# Side-Chain Requirements for a Minibinder Against a SiaC Family Protein

A phenylalanine on one of the target's helices gives this binding site its character, presenting a hydrophobic ring among lysines and a glutamate. The target is a SiaC family regulatory phosphoprotein domain-containing protein from Bacteroidota, and its partner is a 68-residue minibinder. All structures and outcomes here come from computation, not from experiment.

Target sequence: MMPVLYIEATKDTPRVIFDAEKNQFEITEKSLPEDAVGFFQPIFDWLNQYIDQPNPENTFIFYLDYFSTSTAKQLSKVFFLLEKLSEKAQVKIIWKYQAADLDMYNAGLRYQKMLDVDFEIEKV

Starting binder sequence: MMTLEEIEKVRGAVKRLKAILEFAREYKPDVPVEMKDGYVNMDEGVLERDLKEQKEILAREEKLNGLQ

The two are predicted to dock like this:
């Protein structure tokens, strides 16, 4: 039905897997793309198509060691798309951070406050 | 005169708009930010106006309901 979106991690770009059949939605590792708009475009395209017939329950996991300011802007767009998705299906966002990474914890809190969606911040 | 439930929704809107405005001020995202099926306006001027309007509604309704 939906194609799998898989982007293999590089030194500077995250691993992305959006697999509706397995109900697996993850963005992990590091995000420092030279062209964040271009890097995230296939993610937006996938999500805009997915909203037409989503799974009834969806958990999206974000576990980034580090991300750039340009990624921060793109992530806000991803999260607002997920909020839109939550109007049609159950959506949970899990923002994972390592216990010592206060900056990543605070980044999660910032997104959580901006959104009207189930957004859980989970210590690893 | 709004119900308590409606007033609570306005309180939620104020909190959300404040958070979005703080993000927009720090990151200066391109404006307008349009996404298919998920439009969110990140224009600081629009956000400031909307926040002021919701705060005014909240202040008026809380006073009318004796909630201050």
């Amino acid at each position: 039905m939906m194609p799998v979106l898989y982007i293999e991690a590089t030194k500077d770009t995250p691993r992305v897997i959006f697999d509706a059949e397995k109900n697996q939605f993850e963005i992990t590792e590091k995000s420092l793309p030279e062209d964040a708009v271009g890097f995230f475009q296939p993610i937006f395209d996938w999500l805009n198509q997915y909203i037409d017939q989503p799974n009834p329950e969806n958990t999206f996991i974000f576990y980034l060691d580090y991300f750039s300011t340009s990624t921060a802007k793109q992530l806000s767009k991803v999260f607002f798309l997920l909020e839109k998705l939550s109007e049609k299906a159950q959506v949970k966002i899990i923002w994972k951070y390592q216990a010592a990474d206060l900056d990543m914890y605070n980044a999660g809190l910032r997104y959580q406050k901006m959104l009207d969606v189930d957004f859980e911040i989970e210590k690893v | 005169m709004m119900t308590l439930e409606e007033i609570e929704k306005v309180r939620g809107a104020v909190k959300r708009l404040k958070a979005i405005l703080e993000f927009a001020r720090e990151y200066k995202p391109d404006v307008p930010v349009e996404m298919k099926d998920g439009y969110v306006n990140m224009d600081e001027g629009v956000l400031e106006r909307d926040l002021k309007e919701q705060k005014e509604i909240l202040a008026r309704e809380e006073k009318l309901n004796g909630l201050q």

In the starting design, the binder's first helix lays Ala19, Ile20 and Phe23 around target Met114, while binder Arg16 and Glu26 pair with target Glu83 and Arg110, respectively. Binder Ile20 and Val40 rest against target Phe80. Each round mutates the current lead, initially this design, and is compared with it.

## 1. Position 20

In the isoleucine 20 to arginine variant, the predicted interaction with the target is strengthened. Arginine keeps this helix position's contacts with target Phe80 and Met114, adding a salt bridge to Glu83 and a hydrogen bond to the Met114 backbone. Its long stem and charged tip appear to suit a hydrophobic patch with an acidic edge. Binder Arg16 gives up Glu83 and settles against target Leu115 and Asp116, while binder Phe23 gains contact with target Arg110. This variant becomes the current lead.

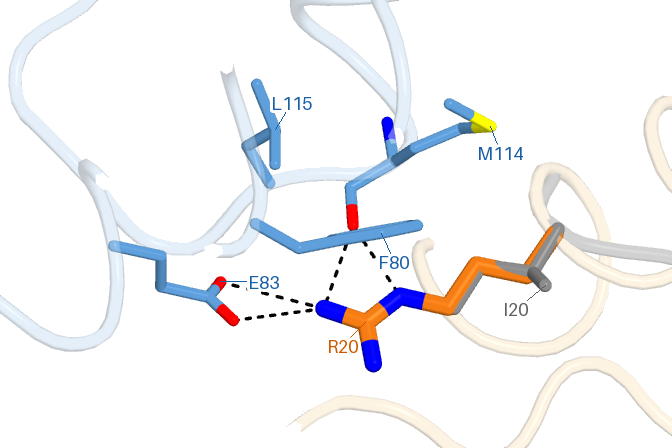
Isoleucine 20 to arginine, with the old side chain in gray, the new one in orange, and target Phe80, Glu83, Met114 and Leu115 in blue. Here and below, any dashes link polar atoms that lie close in one sampled model; the description keeps to bonds found in a majority of the models.

## 2. Positions 16 and 27

Arginine 16 to lysine with tyrosine 27 to threonine amounts to a large loss for predicted binding. Lys16 forms a salt bridge with target Asp116 but leaves Leu115. Farther along the helix, Thr27 holds target Lys73 but loses the tyrosine's contacts with Thr69, Ala72 and Arg110. The missing ring is a plausible cause, although neither mutation is tested alone.

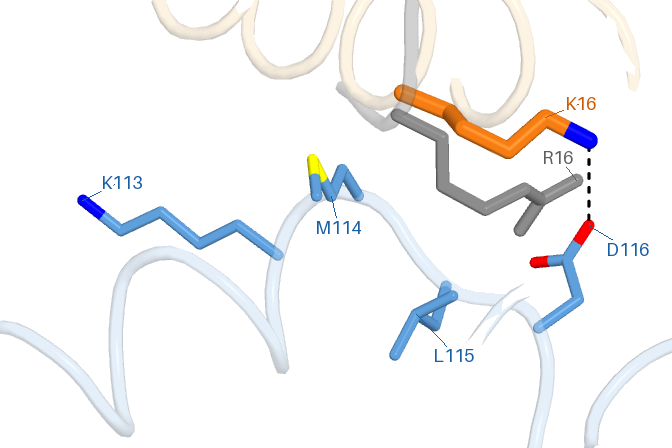
Arginine 16 to lysine, beside target Lys113, Met114, Leu115 and Asp116.

## 3. Positions 16, 20 and 27

After arginine 16 to valine, arginine 20 to tryptophan and tyrosine 27 to glutamate, computed binding is far weaker. The binder cannot be placed reliably, so its new contacts are unknown. Removing positive charge near target Glu83 and Asp116 may contribute, as may losing the ring at 27.

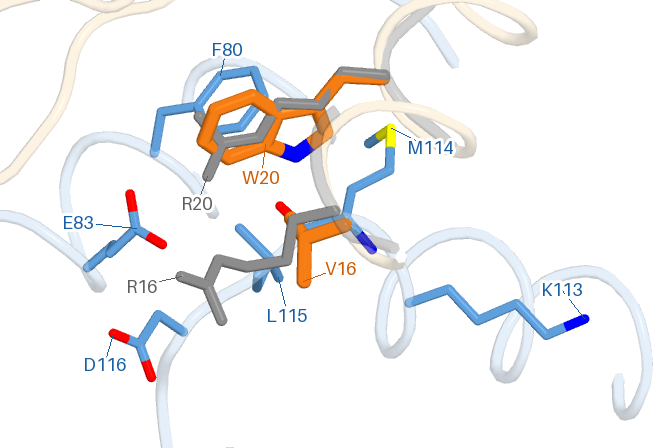
Arginine 20 to tryptophan and arginine 16 to valine, overlaid on the earlier design's pose near target Phe80, Glu83, Met114 and Asp116.

## 4. Positions 20 and 23

Modelling suggests that arginine 20 to histidine with phenylalanine 23 to leucine greatly hinders recognition of the target. No dependable bound arrangement emerges. Histidine is shorter than arginine and mostly neutral, while leucine may underfill the space that Phe23 occupies among target Ser76, Arg110, Tyr111 and Met114.

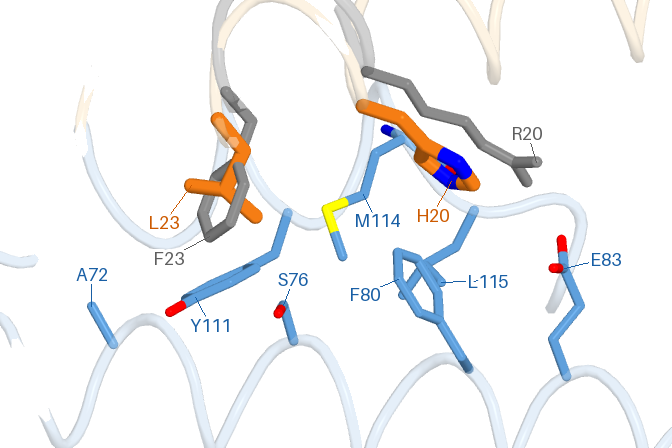
Phenylalanine 23 to leucine and arginine 20 to histidine, with target Ser76, Phe80, Glu83, Tyr111 and Met114.

## 5. Positions 19 and 26

With alanine 19 to isoleucine and glutamate 26 to aspartate, engagement with the target is expected to fade. Both helix positions keep their target partners: Lys113 and Met114 for residue 19, Arg110 for residue 26. Binder Tyr27, however, loses its hydrogen bonds to target Lys73 and Arg110, while binder Lys28, Asp30 and Val31 gain hydrogen bonds. This rearrangement does not clearly explain the decline.

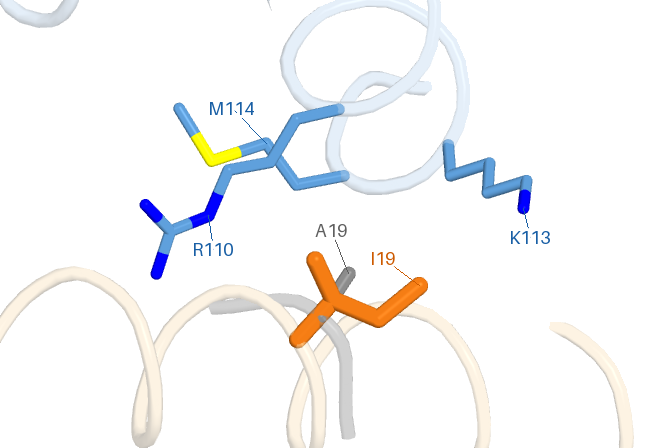
Alanine 19 to isoleucine, beside target Arg110, Lys113 and Met114.

## 6. Position 20

In the arginine 20 to glutamate variant, the modelled interaction is severely weakened, and the binder's placement becomes uncertain. This mutation isolates position 20. A negative charge replaces the partner of target Glu83, probably turning attraction into repulsion.

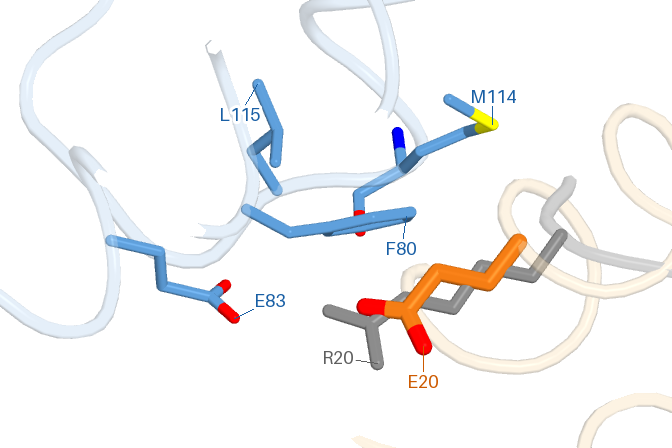
Arginine 20 to glutamate, superimposed on the earlier design's pose with target Phe80, Glu83, Met114 and Leu115.

## 7. Positions 20, 30 and 40

Together, arginine 20 to phenylalanine, aspartate 30 to tryptophan and valine 40 to leucine are a major loss for computed binding. The complex is too uncertain to yield contacts. In the lead, loop residue Asp30 only grazes target Lys77, and strand residue Val40 meets target Phe80. Added bulk at either could interfere, and phenylalanine cannot reproduce the polar bonds of Arg20.

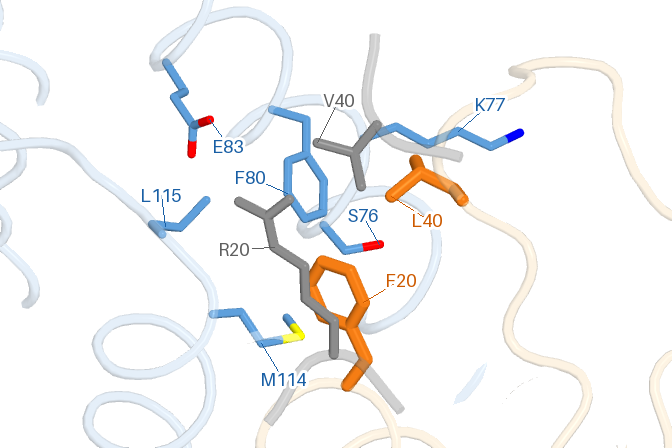
Arginine 20 to phenylalanine and valine 40 to leucine, with target Lys77, Phe80, Glu83 and Met114.

## 8. Positions 16, 19 and 23

Predicted binding after arginine 16 to asparagine, alanine 19 to methionine and phenylalanine 23 to aspartate is much weaker, with no trustworthy docking geometry. All three original residues touch target Met114. Placing a carboxylate in the largely hydrophobic seat of Phe23 is probably costly, but its share cannot be separated.

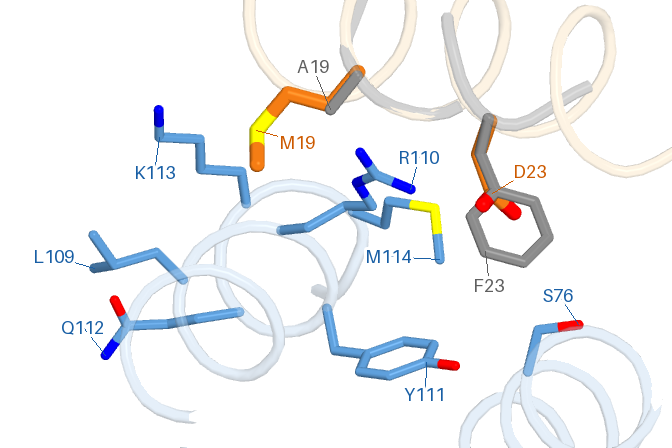
Phenylalanine 23 to aspartate and alanine 19 to methionine, overlaid on the earlier design's pose near target Ser76, Tyr111, Lys113 and Met114.

## 9. Positions 27 and 35

The model suggests that tyrosine 27 to phenylalanine with methionine 35 to phenylalanine enhances recognition. Phe27 still lies against target Thr69, Ala72 and Arg110, though the hydrogen bond to Arg110 is gone. On the first strand, Met35 has no stable contact in the lead, whereas Phe35 reaches target Phe80, Leu81 and Lys84. This added hydrophobic coverage may explain the gain, but the credit belongs to the pair, and both are carried forward.

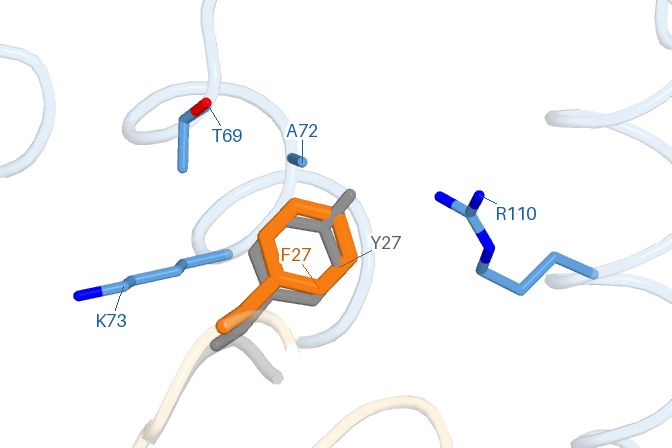
Tyrosine 27 to phenylalanine, among target Thr69, Ala72, Lys73 and Arg110.

## 10. Positions 15, 19 and 40

With lysine 15 to glutamate, alanine 19 to tryptophan and valine 40 to lysine, modelled engagement diminishes. Residue 15 loses a marginal contact with target Lys113, and Trp19 finds no partners beyond those of alanine. Lys40 stays on target Phe80 and pairs with Glu83, while binder Arg16 pairs with target Asp116. Meanwhile, binder Val33 and Lys36 lose their packing against target Lys77 and Asp52, respectively, which may outweigh the new salt bridges.

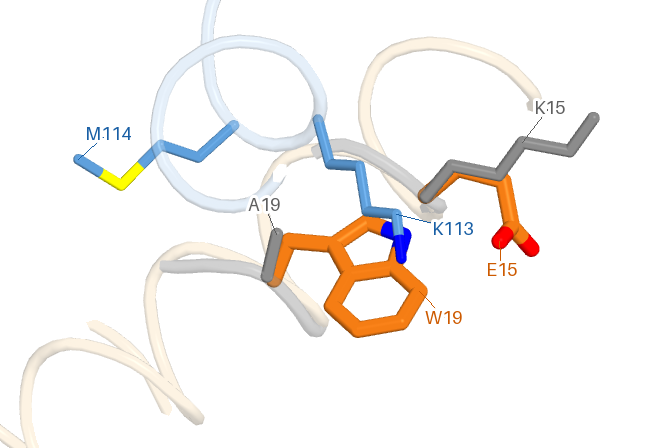
Alanine 19 to tryptophan and lysine 15 to glutamate, with target Lys113 and Met114.

## 11. Position 15

In the lysine 15 to methionine variant, the predicted interaction is preserved. Either side chain merely brushes target Lys113, suggesting that this helix position is peripheral. The lead keeps lysine.

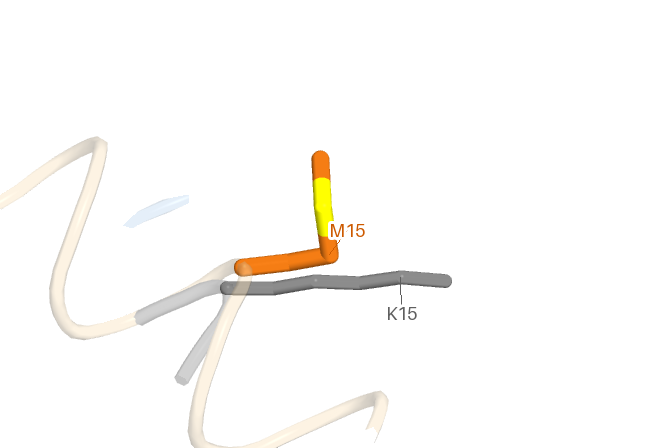
Lysine 15 to methionine, with no target residue near enough to draw.

## 12. Positions 36, 40 and 42

Lysine 36 to glutamate, valine 40 to phenylalanine and methionine 42 to leucine together represent a loss for expected binding. Residues 40 and 42 remain against target Phe80, but loop residue 36 loses its packing and salt bridge with target Asp52. Charge reversal is the most apparent explanation, though it is not isolated.

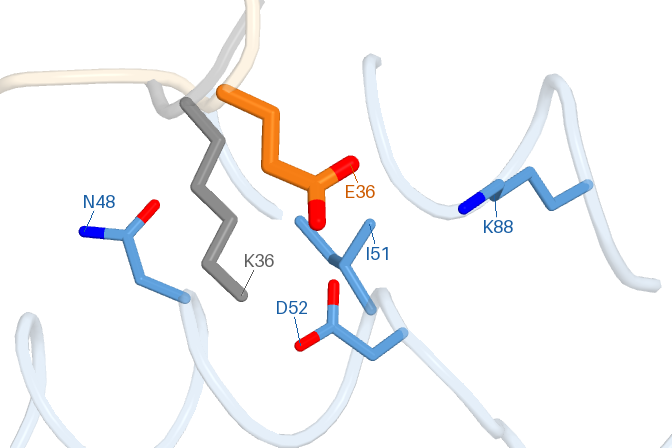
Lysine 36 to glutamate, near target Asn48, Ile51, Asp52 and Lys88.

## 13. Position 2

Computed binding after methionine 2 to phenylalanine is about the same. Neither residue maintains contact with the target from this terminal loop. The salt bridge between binder Glu26 and target Arg110 disappears, suggesting that it is dispensable. The lead is unchanged.

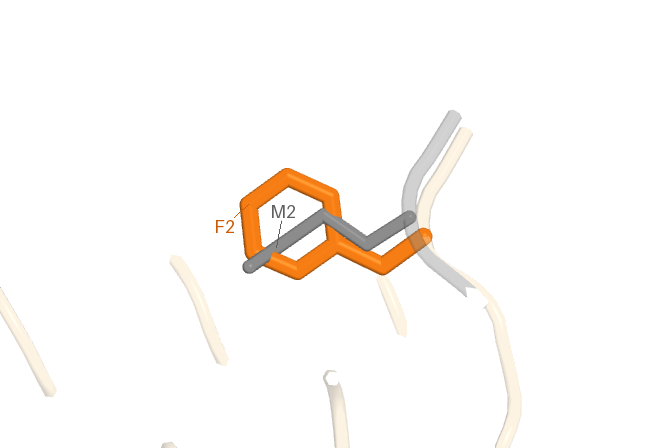
Methionine 2 to phenylalanine, with the target too distant to appear.

## 14. Positions 20 and 33

The calculations suggest that arginine 20 to leucine with valine 33 to glutamine strongly impairs recognition. No convincing complex is obtained. Leucine cannot pair with target Glu83, and glutamine puts a polar group where strand residue Val33 lies against target Lys77 and Phe80. Either could contribute.

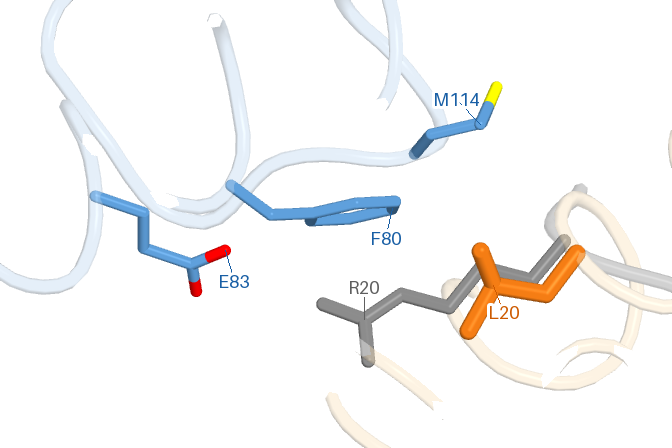
Arginine 20 to leucine, beside target Phe80, Glu83 and Met114.

## 15. Positions 2, 32 and 64

With methionine 2 to phenylalanine, proline 32 to tyrosine and leucine 64 to lysine, engagement is predicted to intensify. These residues occupy the terminal loop, first strand and second helix, and none touches the target consistently before or after. The contacts therefore leave the gain unexplained. All three mutations enter the lead.

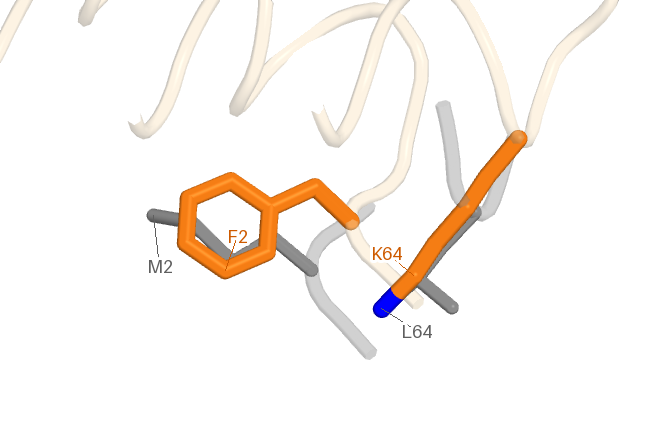
Methionine 2 to phenylalanine and leucine 64 to lysine, with no target residue close enough to show.

## 16. Position 20

In the arginine 20 to methionine variant, the computed interaction is greatly weakened. Methionine retains the contacts with target Phe80 and Met114 but forms neither the Glu83 salt bridge nor the hydrogen bond to the Met114 backbone. This is the clearest indication that arginine's charged tip matters beyond its hydrophobic stem. Arg20 stays.

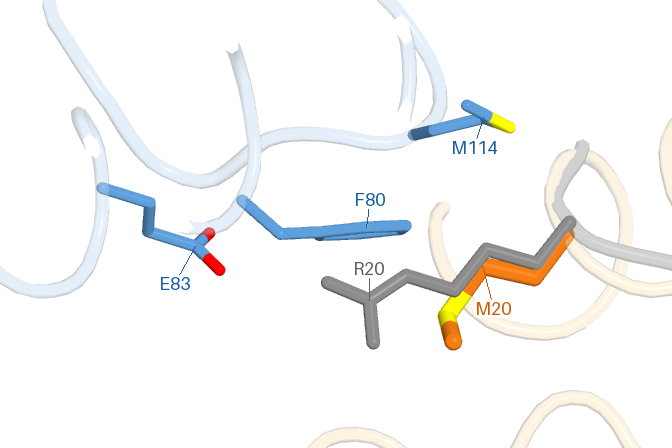
Arginine 20 to methionine, beside target Phe80, Glu83 and Met114.

## The final design and the target's preferences

The best design is the lead from round 15, predicted to bind far better than the start and with a confidently modelled interface. It carries Arg20 from round 1, Phe27 and Phe35 from round 9, and Phe2, Tyr32 and Lys64 from round 15.

Final binder sequence: MFTLEEIEKVRGAVKRLKARLEFAREFKPDVYVEFKDGYVNMDEGVLERDLKEQKEILAREEKKNGLQ

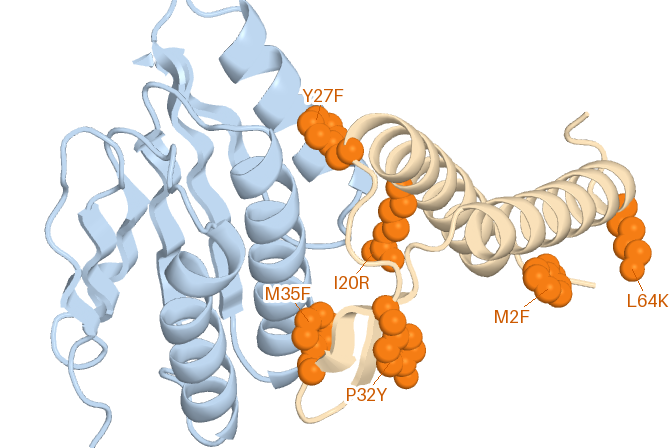
The final complex, with the target in pale blue, the binder in pale orange, and side chains that differ from the start as orange spheres.

Above all, the predictions favor arginine at binder position 20, where it spans target Phe80 and Met114 while pairing with Glu83. The other preferences rest on combined mutations and are less certain. Along the helix, they point to arginine at 16, a small residue at 19, and aromatic rings at 23 and 27. Around target Phe80, they favor hydrophobic side chains, as in binder Phe35, Val40 and Met42, with Val33 against target Lys77 and Lys36 facing target Asp52.

The models argue against replacing Arg20, even with a residue that packs similarly, against shrinking the rings at 23 and 27, and against placing acidic residues opposite target Glu83 or Asp52. They also discourage accepting a new salt bridge at the expense of established packing.